The target is a YchJ-like middle NTF2-like domain-containing protein from an unclassified Gordonia, possibly just one domain of it: MGNVMNTQQTYRCPCTSGLVFDDCCRPILTGHKRAVTAESLVRTRFCAHVVRDYDYLLQTWHPVTRPVTLDLPARRFWYWLDIDAVVGGGPQEDTGSVAYTAYRRDGQEHASISELAHLERYHGWWVYRSGEAMGD

The starting design is an 88-residue minibinder: PPSAIFRLLSGGNYRVVRRRARTRRDRRRRAELQLENMAENFVIWVVQVLGPPFLEERGFNPEDVTEERFERLMDEAFELLEERERRQ

In silico complex, binder last:
């Protein structure tokens, strides 16, 4: 009970949904639940970047597009996610697209990325397939 | 708002997930909640990359954070990480 990790149960989800971590992405990251929607997968993958969970990111990447290696630099801190729009990706659908903006520090530099992510079901599970950069 | 290309590809059949705050009070409240969430993300991340002593030695509490305090702590964390990489 007394370690630093126990205080994380009261923190908001890193995906910036406003929900507590334990009620949002943590059960999905740990394998207790599946992401039910494409948006939920995007949020959970953002959380995986915050906690640097390589396995979750690779496991939720479509095998056809999965990178051979994934670089998660220690000097990269993801601090905020905006979900801008969602097309499809509901509980009863097999494909979806999510437009999002994610904010980070790369050492002393603040940066952001905006992406139109394309997601689909692979053997019943939502996975990230590909993404297109979006301009401001 | 999503790009024009996103709107075209979706045929206009999309939904906006975020609402903008419309009043000065709403914007201030949102900024306070955002700062707290970012500070909580920092706690989670910094423990992963530097370990618990970083926060224990500094007494950081994300519920009682100012923007100035948060930026200083991030700068310190990145300085320590940069120093560690030079020693490798």
């Amino acid at each position: 009970m007394g370690n630093v990790m126990n205080t994380q149960q009261t923190y908001r989800c890193p995906c910036t949904s406003g929900l507590v971590f334990d009620d949002c992405c943590r059960p999905i990251l740990t394998g207790h639940k599946r992401a039910v929607t494409a948006e939920s997968l995007v949020r959970t993958r953002f959380c995986a970047h915050v906690v640097r969970d390589y396995d979750y990111l690779l496991q939720t990447w479509h095998p056809v597009t999965r990178p051979v290696t994934l670089d998660l630099p220690a000097r990269r801190f993801w601090y905020w996610l905006d979900i801008d729009a969602v097309v499809g990706g509901g509980p009863q659908e097999d494909t979806g697209s999510v437009a999002y903006t994610a904010y980070r520090r790369d050492g002393q530099e603040h940066a952001s990325i905006s992406e139109l992510a394309h997601l689909e079901r692979y053997h019943g599970w939502w996975v990230y397939r590909s993404g297109e950069a979006m301009g401001d | 708002p999503p790009s024009a290309i996103f709107r075209l590809l979706s045929g206009g059949n999309y939904r906006v997930v975020r609402r903008r705050a419309r009043t000065r009070r709403d914007r201030r409240r949102r900024a306070e909640l955002q700062l707290e969430n970012m500070a909580e993300n920092f706690v989670i991340w910094v423990v992963q990359v530097l370990g618990p002593p970083f926060l224990e030695e500094r007494g950081f509490n994300p519920e009682d954070v100012t923007e100035e305090r948060f930026e200083r702590l991030m700068d310190e964390a990145f300085e320590l990480l940069e120093e560690r990489e030079r020693r490798q």

All structures and binding outcomes here come from computation, and none is measured.

The binder's second helix lies across the target's Tyr11, Arg12 and Pro14 and a strand bearing Phe77, Tyr79 and Trp80. Its fourth helix meets the target's Arg75 and Arg105, while its first helix and the following loop reach the target's Ala85, Val86 and Val87. Each trial swaps binder residues in the best design so far.

Do isoleucine in place of Phe42, leucine in place of Val47, isoleucine in place of Glu56 and proline in place of Glu79 favour binding or disfavour it?

Prediction: They strongly disfavour it. Ile42 still meets the target's Phe77 and Ile56 reaches its Met5, but the binder shifts, and its Asn37 leaves the target's Arg12, Cys13 and Thr16. Proline cannot donate a backbone hydrogen bond, so it may distort the fourth helix, though its effect is not isolated. The starting design stays.

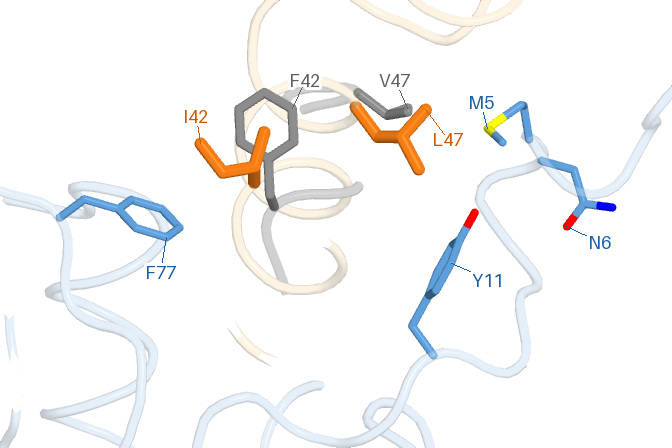
Leucine in place of Val47 and isoleucine in place of Phe42 near the target's Tyr11 and Phe77, with the old binder overlaid on the new pose, old side chains gray, new ones orange and target residues blue. The close-ups each come from a single predicted structure, whose polar contacts are dashed; a bond that most other predictions lack is treated as absent in the text.

Would arginine in place of Glu40 and phenylalanine in place of Glu71 hurt how the binder sticks?

Prediction: No, they should help, and both are carried forward. Arg40, in the second helix, keeps a hydrogen bond to the target's Arg12 backbone and adds one to its Gln9 backbone. The binder's Arg18 also engages the target's Ile83 and Asp84. The old glutamates' salt bridges to the target's Arg12 and Arg105 disappear, so these appear dispensable. Neither swap can take sole credit.

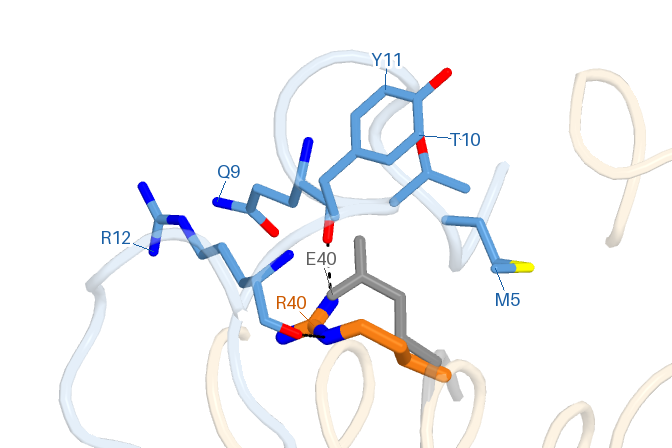
Arginine in place of Glu40, beside the target's Gln9, Thr10 and Arg12.

How does binding shift, if at all, with tyrosine in place of Asn41 and phenylalanine in place of Glu67?

Prediction: It shifts sharply downward. Asn41, in the second helix, hydrogen-bonds to the target's backbone at Pro14 and Trp78. Tyrosine instead lies toward the target's Tyr11 and Phe21, and the binder moves. Its ring probably cannot fit where the small amide links two stretches of backbone. Phe67 only brushes the target's Arg105.

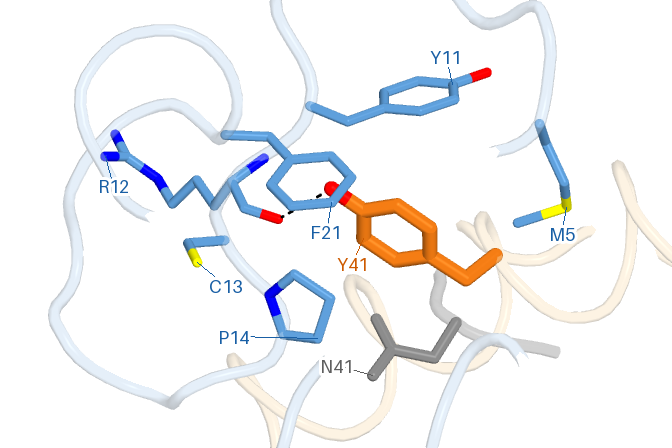
Tyrosine in place of Asn41 near the target's Tyr11, Pro14 and Phe21, with the old binder overlaid.

What is the expected outcome of leucine in place of Glu32 and glutamine in place of Arg40?

Prediction: Binding is likely comparable, and neither swap is kept. Position 32 makes no lasting contact either way. Gln40 rests on the target's Tyr11 and gives up arginine's hydrogen bonds to the target backbone, which suggests those bonds are not essential.

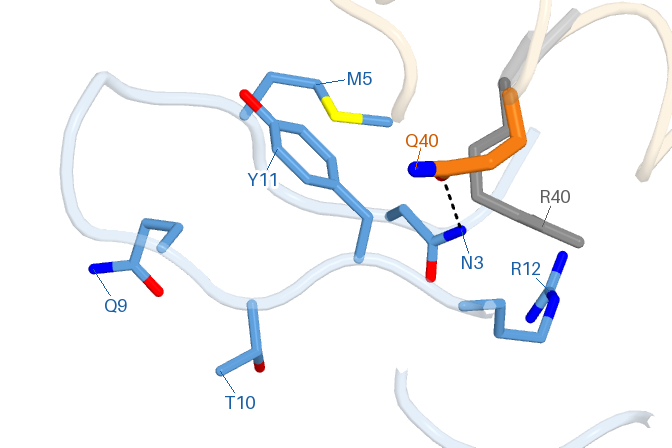
Glutamine in place of Arg40, beside the target's Gln9, Tyr11 and Arg12.

Is binding preserved with lysine in place of Ile5, leucine in place of Tyr14, isoleucine in place of Arg15 and glutamine in place of Glu85?

Prediction: No, it is greatly reduced. The loop swaps at 14 and 15 keep their contacts, and Lys5 gains a hydrogen bond to the target's Ser114. However, neutral Gln85 loses the salt bridge to the target's Arg75, and as the binder shifts, its Asn41 loses the bond to the target's Pro14. Either loss could contribute.

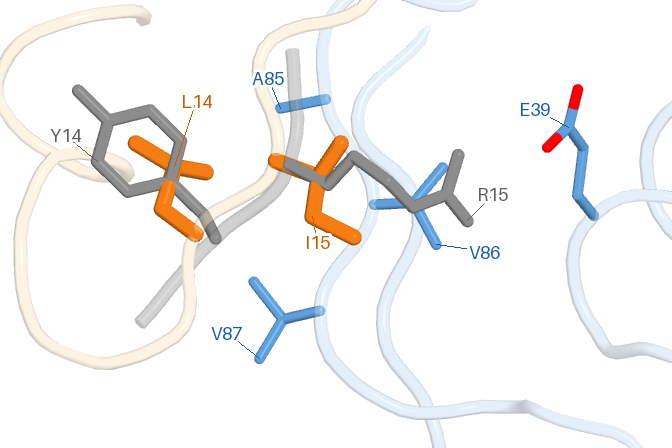
Isoleucine in place of Arg15 and leucine in place of Tyr14, by the target's Ala85, Val86 and Val87.

Do leucine in place of Ser3, isoleucine in place of Leu35, methionine in place of Phe70 and isoleucine in place of Leu81 favour binding or disfavour it?

Prediction: Neither, it seems, and none is kept. Ile81, similar to leucine in size and greasiness, still sits against the target's Ala74 and Arg75. Leu3 hardly reaches the target. Positions 35 and 70 let go of the target's Val4, apparently a minor contact.

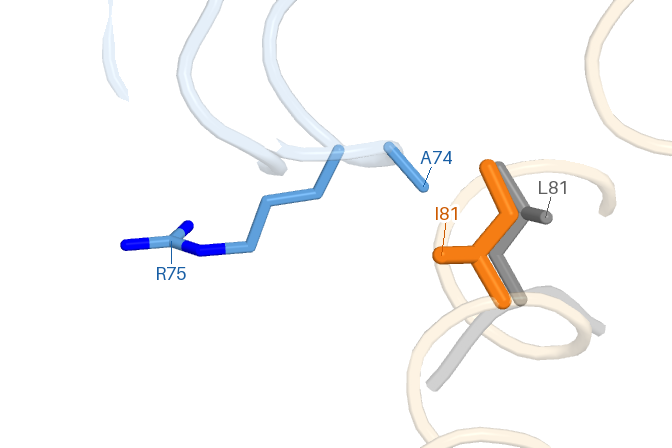
Isoleucine in place of Leu81, beside the target's Ala74 and Arg75.

Would leucine in place of Phe70 and glutamate in place of Phe78 hurt binding?

Prediction: Yes, they are expected to hurt. Phe78, in the fourth helix, lies against the target's Arg75, Phe77, Arg105 and Gly107. Glutamate forms a salt bridge with that Arg75 but gives up much of the packing. Leu70 loses the target's Val4, as methionine does without evident cost, so the missing ring at 78 is the likelier cause.

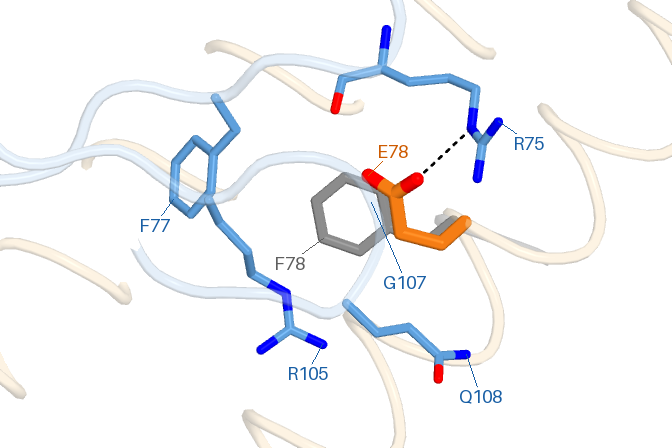
Glutamate in place of Phe78, among the target's Arg75, Phe77, Arg105 and Gly107.

How does binding shift, if at all, with isoleucine in place of Phe6 and tryptophan in place of Arg18?

Prediction: It does not shift appreciably, and neither swap is kept. Ile6 remains on the target's hydrophobic Ala85, Ala99 and Leu116. Trp18 loses the salt bridges to the target's Asp82 and Asp84 but retains the backbone hydrogen bond to its Ile83, a bond that needs no charged side chain.

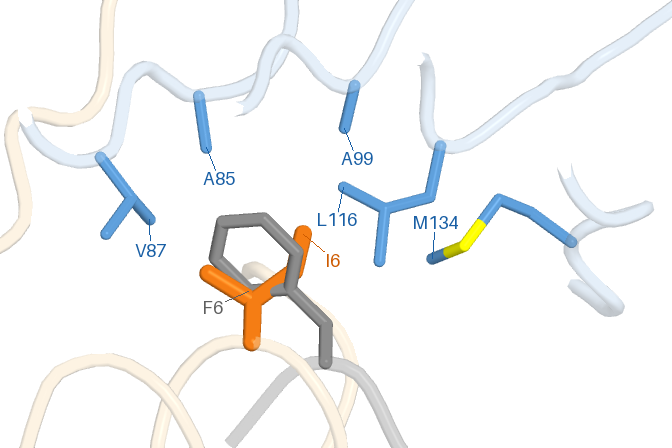
Isoleucine in place of Phe6, among the target's Ala85, Ala99, Leu116 and Met134.

What is the expected outcome of leucine in place of Asn13, arginine in place of Val16, isoleucine in place of Gln34 and leucine in place of Ile44?

Prediction: Binding is likely improved, and all four swaps are carried forward. In the second helix, Ile34 covers the target's Tyr79 as well as Trp80, and Leu44 settles on the target's Pro14, which isoleucine only grazes. Leu13 and Arg16 stay at the fringe. The binder shifts, and its Phe6 leaves the target's Ala85, Val87 and Ala99. Closer hydrophobic packing along the second helix may outweigh that loss, but no swap is tested alone.

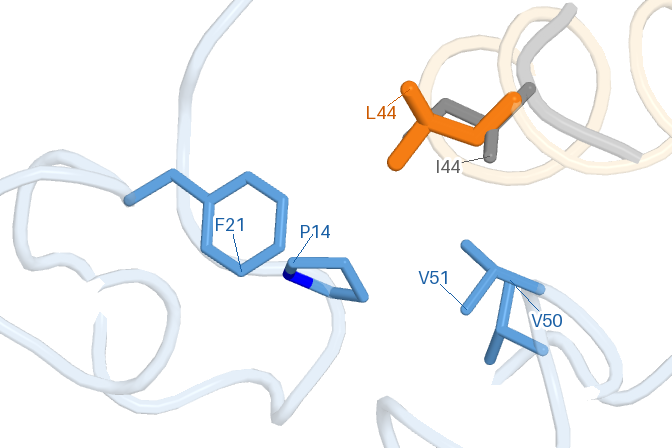
Leucine in place of Ile44, near the target's Pro14, Phe21, Val50 and Val51.

Is binding preserved with tyrosine in place of Arg18 and phenylalanine in place of Trp45?

Prediction: No, it is reduced. Phe45 still meets the target's Phe77 but, lacking tryptophan's ring NH, loses the hydrogen bonds to the target's backbone at Ala74 and Arg76. Tyr18 loses the salt bridges to the target's Asp82 and Asp84. An earlier design tolerates losing those bridges, which points tentatively to position 45.

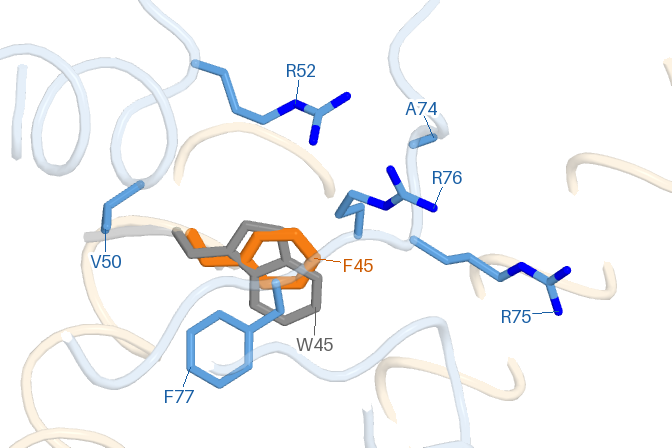
Phenylalanine in place of Trp45, beside the target's Ala74, Arg76 and Phe77.

Do glutamate in place of Ser3 and alanine in place of Gln48 favour binding or disfavour it?

Prediction: Neither, it seems, so the best design so far stands. Position 3 stays clear of the target. Ala48 still touches the target's Val51 and also meets its Arg52, so glutamine's longer, polar side chain appears unnecessary.

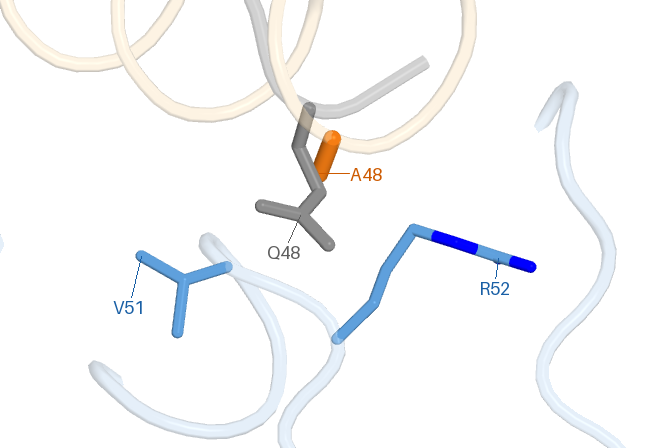
Alanine in place of Gln48, beside the target's Val51 and Arg52.

Would glutamate in place of Tyr14, isoleucine in place of Arg16, phenylalanine in place of Met74 and tyrosine in place of Phe78 hurt binding?

Prediction: Yes, they should weaken it. Tyr78 gains hydrogen bonds to the target's backbone but stops packing against its Phe77 and Arg105, while Phe74 keeps methionine's partners. The binder shifts and its loop finds new contacts: Glu14 leaves the target's Ala85, Ile16 reaches the target's Trp80, and Arg15 loses its backbone bond to the target's Val86. Either region could be responsible.

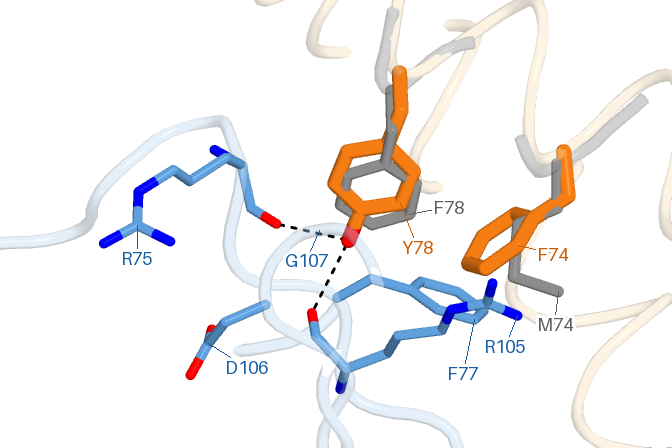
Tyrosine in place of Phe78 and phenylalanine in place of Met74, by the target's Arg75, Phe77 and Arg105.

How does binding shift, if at all, with phenylalanine in place of Ile34 and histidine in place of Phe42?

Prediction: It shifts far downward. Beforehand, Ile34 lies on the target's Tyr79 and Trp80, and Phe42 on its Phe77. The variant cannot be placed reliably, so there are no new contacts to explain the result. Crowding at 34 or added polarity at 42 might disturb the fit to this aromatic strand.

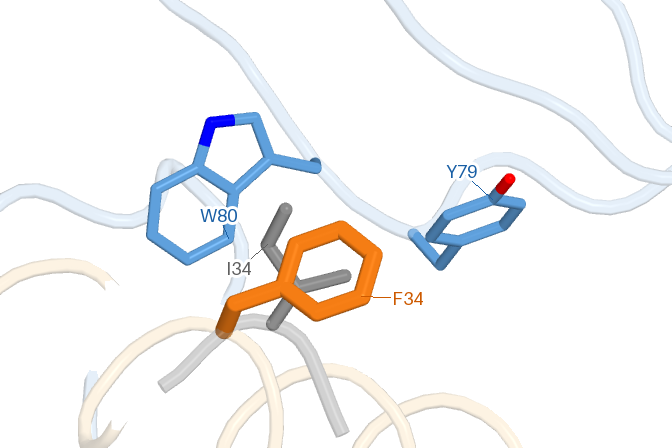
Phenylalanine in place of Ile34, with the target's Tyr79 and Trp80.

What is the expected outcome of valine in place of Met38, tyrosine in place of Gln48, tyrosine in place of Phe78 and asparagine in place of Glu85?

Prediction: Binding is likely much impaired. Val38 keeps its partners and Tyr48 adds a hydrogen bond to the target's Asp53. But the binder moves, Tyr78 retains only the target's Arg75, and Asn85 loses the salt bridge to that arginine. Both fourth-helix swaps echo earlier setbacks, making them plausible causes.

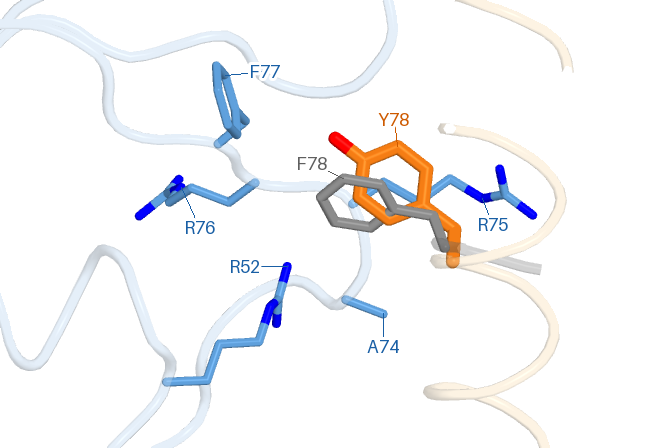
Tyrosine in place of Phe78 near the target's Arg75 and Phe77, with the old binder overlaid.

Is binding preserved with phenylalanine in place of both Arg7 and Arg40?

Prediction: Yes, essentially, though neither swap is kept. Position 7 has no lasting contact. Phe40 lies against the target's Tyr11 and Arg12, and in a shifted pose the binder's Glu36 pairs with that arginine. Position 40 again appears tolerant.

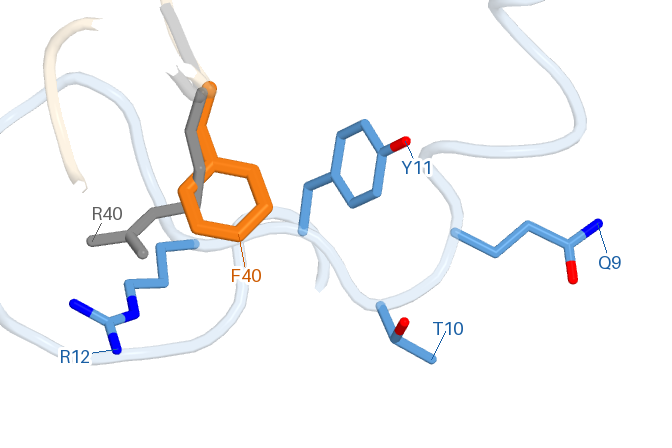
Phenylalanine in place of Arg40, beside the target's Tyr11 and Arg12.

Do arginine in place of Ser3, methionine in place of Asn37, valine in place of Trp45 and glutamate in place of Asp75 favour binding or disfavour it?

Prediction: They disfavour it. Met37 loses hydrogen bonds to the target's backbone at Pro14 and Tyr79, Val45 loses those at Ala74 and Arg76, and the binder shifts. Arg3 stays clear, while Glu75 pairs with both Arg75 and Arg105 of the target. The nonpolar replacements probably cost more than the added salt bridge returns.

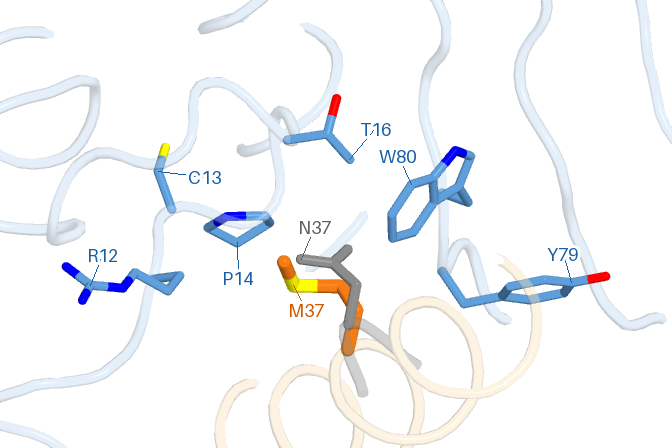
Methionine in place of Asn37, among the target's Cys13, Pro14, Tyr79 and Trp80.

Would valine in place of Leu13 and tyrosine in place of Arg16 hurt binding?

Prediction: No, there is likely no real effect, and neither is kept. Before and after, these loop positions only skim the target near Val87 and Asp84, which may be why the swaps matter little.

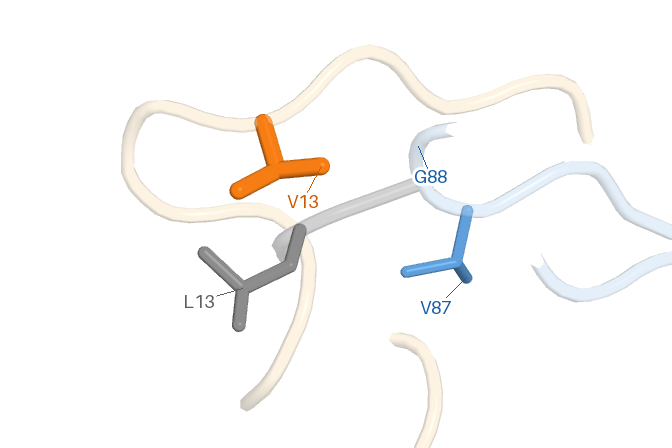
Valine in place of Leu13 near the target's Val87 and Gly88, with the old binder overlaid.

The best design overall, predicted to bind better than the start and with a confidently modelled interface, carries Leu13, Arg16, Ile34, Arg40, Leu44 and Phe71: PPSAIFRLLSGGLYRRVRRRARTRRDRRRRAELILENMARNFVLWVVQVLGPPFLEERGFNPEDVTEERFFRLMDEAFELLEERERRQ

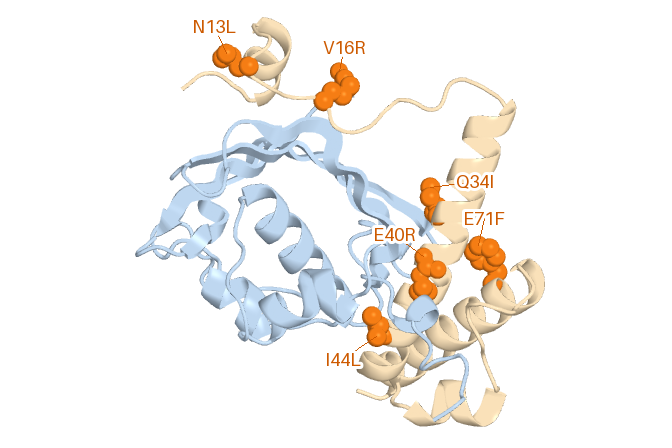
The final complex, with the target pale blue, the binder pale orange and side chains that differ from the start as orange spheres.

The predictions favour a second helix that combines hydrophobic packing with hydrogen bonds to the target's backbone. The binder's Ile34, Met38 and Phe42 cover the target's Phe77, Tyr79 and Trp80, and its Leu44 rests on the target's Pro14. Small amides at 37 and 41 and tryptophan at 45 supply the hydrogen bonds. On the fourth helix, the predictions favour phenylalanine at 78 and an acid at 85 facing the target's Arg75. Binder positions 3, 40 and 48 appear more forgiving.

Because the swaps come in groups, these preferences are inferences. The changes to avoid appear to be a bulky ring at 41, loss of hydrogen bonding at 37 or 45, a polar group at 78, a neutral amide at 85, phenylalanine at 34 together with histidine at 42, and proline within the fourth helix.